# Mutations in a minibinder against an Acetoanaerobium DUF3783 protein

The target is a DUF3783 domain-containing protein from Acetoanaerobium.

Target sequence: MEKIILYGLNDERTKQIHELLNNHGFENIKFISNEMSNCITGFLHDLDGYTPDRKDGVKAPEIEFMMISGFDGERINQLVSAFKTNQIERPVTSALTPSNKDWIFADLVNEVYEEHLYMTSQMNNQK

Starting minibinder sequence: MSEIEEFLYKFKNDVQGLEKSPFEDDIDYIEEIIFLARLYIQYLKSQAEKASGPERKKIEEIIKELEKILKKLRKLLKKLLKKKQ

Nothing here has been tested experimentally, so all structures and effects on binding are model predictions.

## 1. Mutant Q85L

Q85L leaves predicted affinity essentially unchanged. At the binder's C-terminus, leucine rests against target Q126, which glutamine only grazes, but a contact between two chain ends probably adds little. The starting design remains the template, the best design so far, on which each mutant is built and against which it is judged.

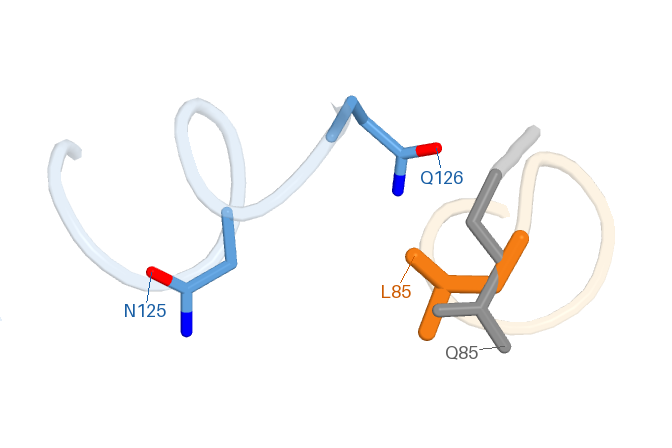
Q85L near target N125 and Q126, with the old binder laid onto the new pose (old side chain gray, new orange, target residues blue). Each close-up shows one of several predicted models, with close polar atoms joined by dashes; the text counts only contacts that most of the models share.

## 2. Mutant E3F+S46N+L81A

E3F+S46N+L81A is predicted to be tolerated, with no clear gain. In binder helix 1, F3 removes a negative charge near target D72 and E74 but loses backbone hydrogen bonds to G73 and E74. In helix 2, N46 preserves serine's bond to the target L96 backbone, while in helix 3, A81 meets target M123 instead of Q126. Individual effects may cancel, and none of the mutations is kept.

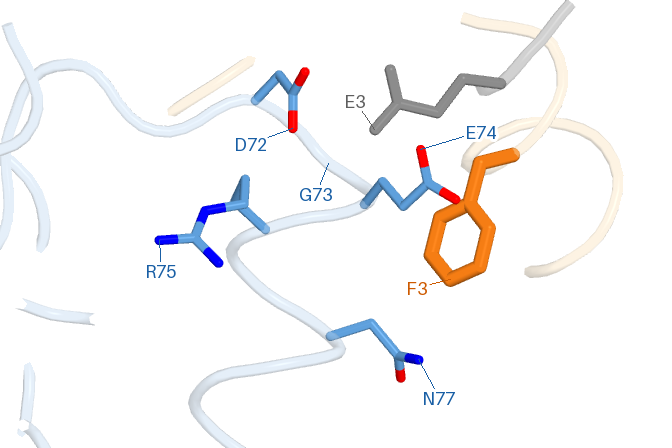
E3F beside target D72, G73, E74 and N77.

## 3. Mutant L81E

Predicted affinity increases with L81E. Leucine lies against target Q126, whereas glutamate merely brushes M123, so the gain may be indirect. Binder L39 now reaches target T93, binder Q42 hydrogen-bonds to target S94, and binder E3 moves away from the like charge of target D72. This mutant becomes the template.

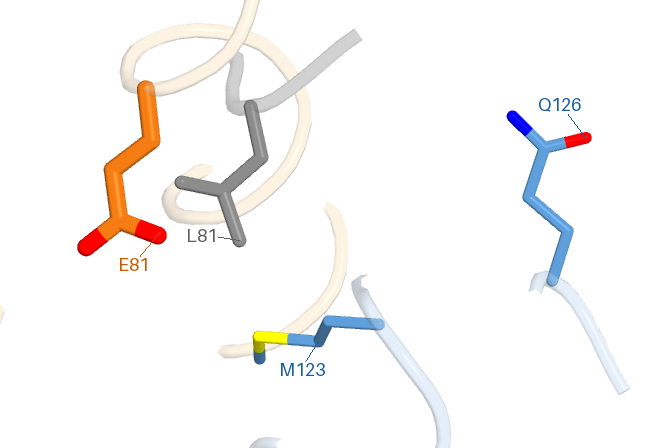
L81E with target M123 and Q126.

## 4. Mutant E3K

With E3K, predicted affinity is much lower. Binder E3 only skims target G73 and E74, and lysine might seem to suit this acidic neighborhood, yet the mutant cannot be placed reliably on the target. The contacts do not explain the loss, and E3 stays.

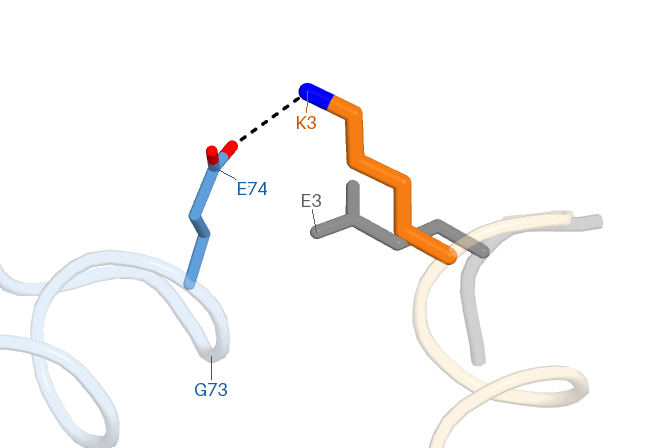
E3K next to target G73 and E74.

## 5. Mutant F35H

F35H makes little difference to predicted affinity. In binder helix 2, phenylalanine covers target V80, R90 and T93, while the more polar histidine meets M119 instead. A new hydrogen bond from binder Y40 to target N77 may help offset those lost by binder Q42 and S46. The template is unchanged.

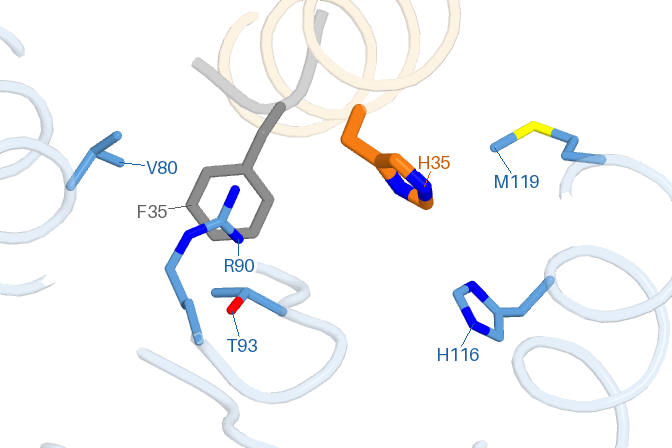
F35H among target V80, R90, T93, H116 and M119.

## 6. Mutant Y43F

Y43F is predicted to be damaging. Binder Y43, in helix 2, sits against target F71, D72, G73 and I76, and removing its hydroxyl leaves the binding pose uncertain. The hydroxyl therefore appears to matter, although no specific hydrogen bond accounts for this. Tyrosine is retained.

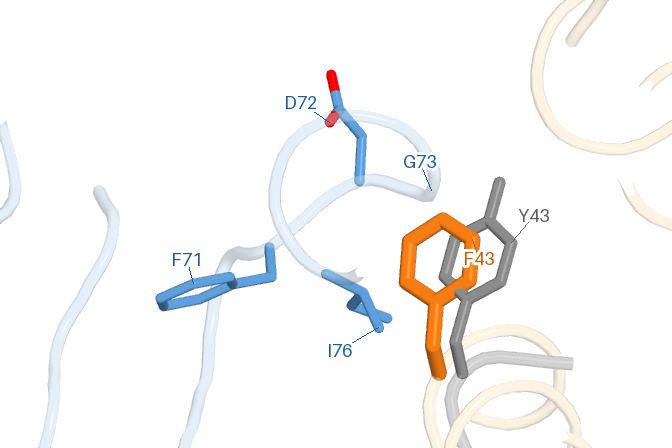
Y43F at target F71, D72, G73 and I76.

## 7. Mutant Y43R

Predicted affinity decreases sharply with Y43R, and again no dependable pose emerges. Arginine could in principle pair with target D72, but its flexible, charged side chain is probably a poor substitute for a ring against target F71 and I76. The mutation is dropped.

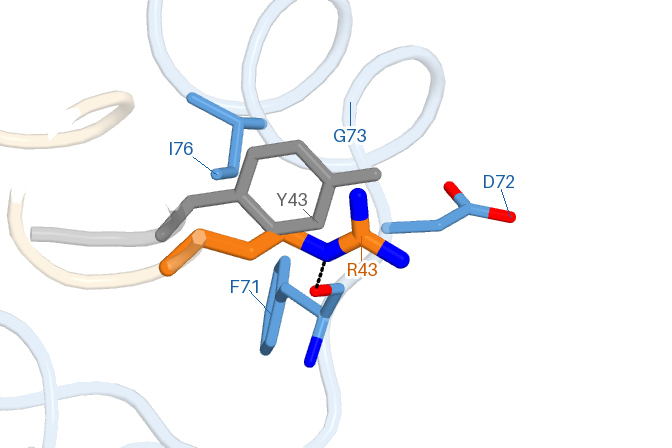
Y43R alongside target F71, D72, G73 and I76.

## 8. Mutant S46N

On its own, S46N is predicted to be advantageous. Both residues hydrogen-bond to the backbone of target loop residue L96, and binder R38 now adds a bond to the backbone of target T93. The longer amide may let helix 2 settle better along this stretch. Mutant 2 shows no net benefit from N46, but has different residues at positions 3 and 81. N46 enters the template.

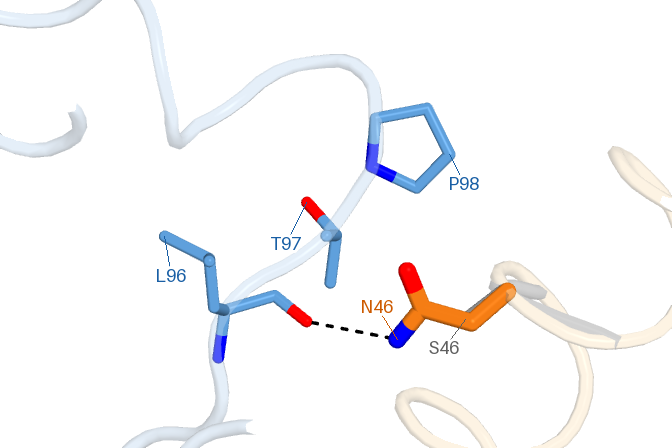
S46N by target L96, T97 and P98.

## 9. Mutant E32Q

E32Q lowers predicted affinity severely. Binder E32, in helix 2, lies against target K84 and forms a salt bridge with R90, whereas the mutant has no well-defined pose. Because glutamine is similar in size but neutral, this basic patch seems to need a negative partner. E32 is kept.

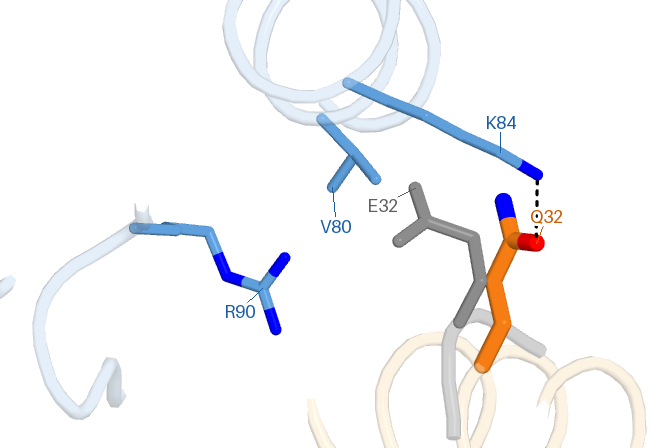
E32Q near target V80, K84 and R90.

## 10. Mutant Y40N+Y43H+R74I

Y40N+Y43H+R74I is predicted to be highly damaging. In the template, binder Y40 touches target G73, Y43 covers target D72, G73 and I76, and R74 in helix 3 leans on target M119. The mutant's pose is too uncertain to interpret. Losing two neighboring tyrosines is a plausible cause, but the effects cannot be separated here, and the set is discarded.

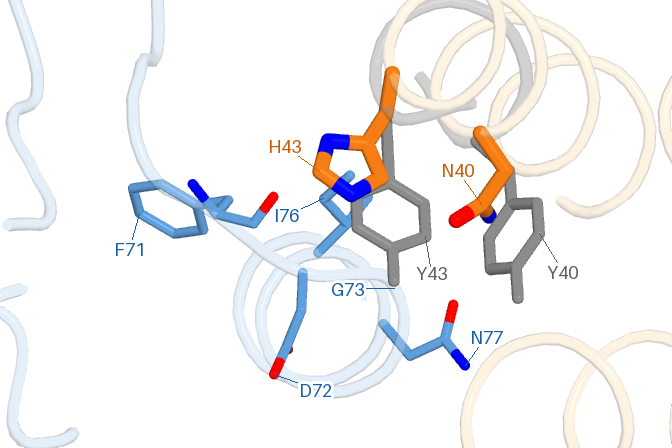
Y43H and Y40N with target F71, D72, G73, I76 and N77.

## 11. Mutant Y43H

Y43H alone gives a far lower predicted affinity, which could account for the previous result. Histidine still contacts target D72 and I76 and gains a hydrogen bond to the F71 backbone, but it loses G73, and binder R38 releases the target T93 backbone. Together with Y43F and Y43R, this suggests that the site prefers tyrosine's combination of a large ring and a polar tip. Y43 remains.

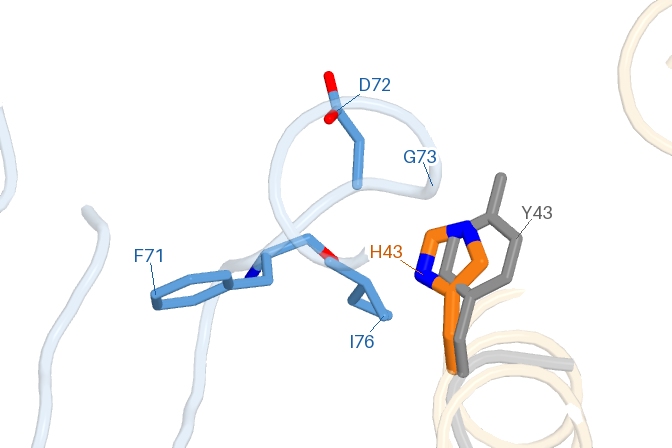
Y43H against target F71, D72, G73 and I76.

## 12. Mutant Y9Q+F11Y+F35L

Predicted affinity is higher for Y9Q+F11Y+F35L. Positions 9 and 11 in binder helix 1 make no lasting target contact before or after. L35 keeps phenylalanine's contacts with target V80 and R90, though not T93, and binder E3 and I4 close in on target G73.

Meanwhile, binder E32 loses its bridge to target R90, so that particular pairing appears dispensable, and binder Y43 loses contact with target G73 and I76. Neither the contacts nor any single mutant identifies the source of the gain. All three mutations are carried forward.

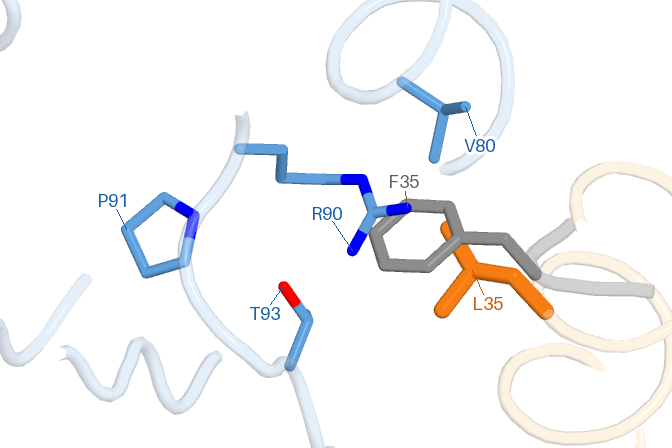
F35L beside target V80, R90, P91 and T93.

## 13. Mutant R38K+R74I

R38K+R74I raises predicted affinity. In the template, binder R38 hardly reaches target T93, and binder R74 makes the salt bridge to target E115. In the mutant, K38 takes over that bridge, while I74 keeps the contact with target M119 through a nonpolar side chain well suited to methionine. Binder K78 also gains contact with target Y118, and binder E32 with target V80. This division of roles may explain the gain, though neither mutation is tested alone. Both join the template.

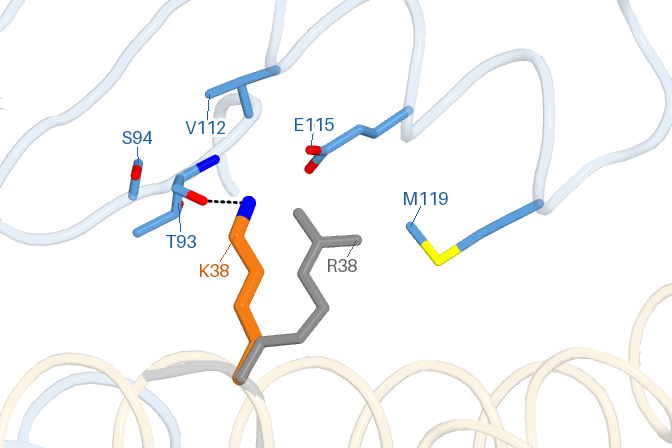
R38K with target T93, S94, V112, E115 and M119.

## 14. Mutant K45E

K45E is predicted to be tolerated, without benefit. Lysine at this helix 2 position only brushes target P98, and glutamate is similarly marginal at T97 and P98. Charge probably matters little beside these uncharged residues, and the template keeps K45.

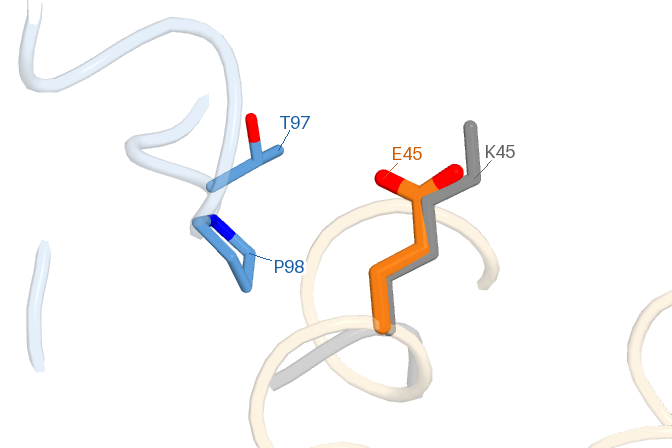
K45E near target T97 and P98.

## 15. Mutant E32Q+K45S+L77E

Predicted affinity decreases steeply with E32Q+K45S+L77E. Q32 still lies against target V80 and K84 but loses the salt bridge that E32 now makes with K84. S45, like lysine, scarcely meets target P98. In helix 3, L77E trades a nonpolar contact with target M119 for a charged side chain against M123, and the bridge from binder K38 to target E115 disappears. Given mutant 9, E32Q is a likely contributor, though L77E may add to the loss. None is adopted.

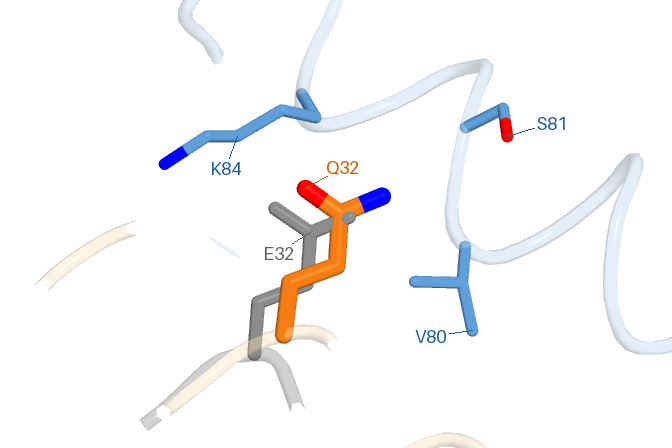
E32Q by target V80, S81 and K84.

## 16. Mutant Q42Y

Q42Y results in lower predicted affinity. Binder Q42, in helix 2, hydrogen-bonds to target S94 and the backbone of A95. Tyrosine lies over S94, A95 and T97 but makes neither bond. The target strand apparently needs a polar partner here, and a new contact between binder L39 and target I68 does not compensate. Q42 stays.

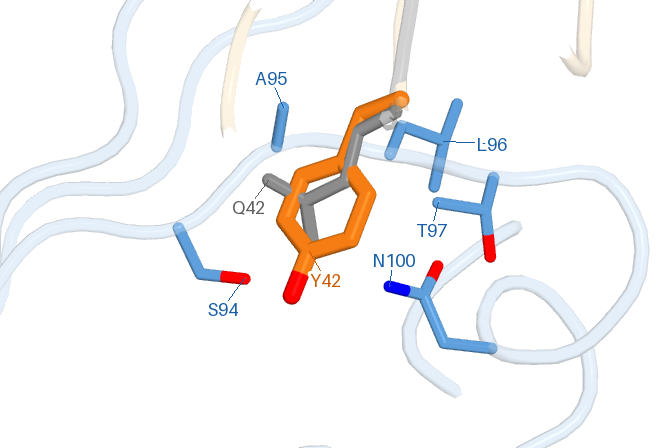
Q42Y over target S94, A95, L96, T97 and N100.

## The final design and what the target favors

The best design is mutant 13, which carries Y9Q+F11Y+F35L+R38K+S46N+R74I+L81E. Its predicted affinity is much higher than that of the starting design, and its interface is modelled with confidence.

Final sequence: MSEIEEFLQKYKNDVQGLEKSPFEDDIDYIEEIILLAKLYIQYLKNQAEKASGPERKKIEEIIKELEKILKKLIKLLKKLEKKKQ

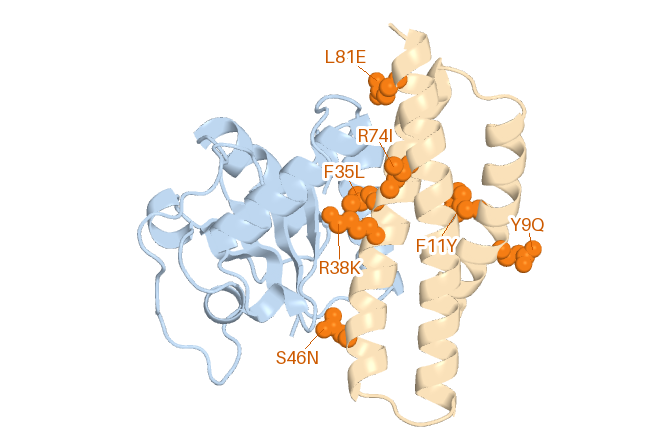
The final complex, with the target pale blue, the binder pale orange and side chains that differ from the start as orange spheres.

Binder helix 2 carries most of the interface. The predictions favor tyrosine at position 43 against target F71 and D72, a negative charge at 32 near target K84 and R90, and amides at 42 and 46 to hydrogen-bond along target S94 to L96. Between them, binder L35, L36, L39 and Y40 cover the surface around target I76, V80 and T93, although only position 35 is varied alone and it tolerates histidine.

The favored design also pairs binder K38 with target E115 and places nonpolar I74 and L77 against target M119, with the support coming from combined mutants. Glutamate is preferred to leucine at binder position 81, while positions 45 and 85 appear permissive. The predictions argue against replacing Y43, neutralizing E32, putting lysine at position 3, or exchanging the hydrogen bonds of Q42 for aromatic bulk.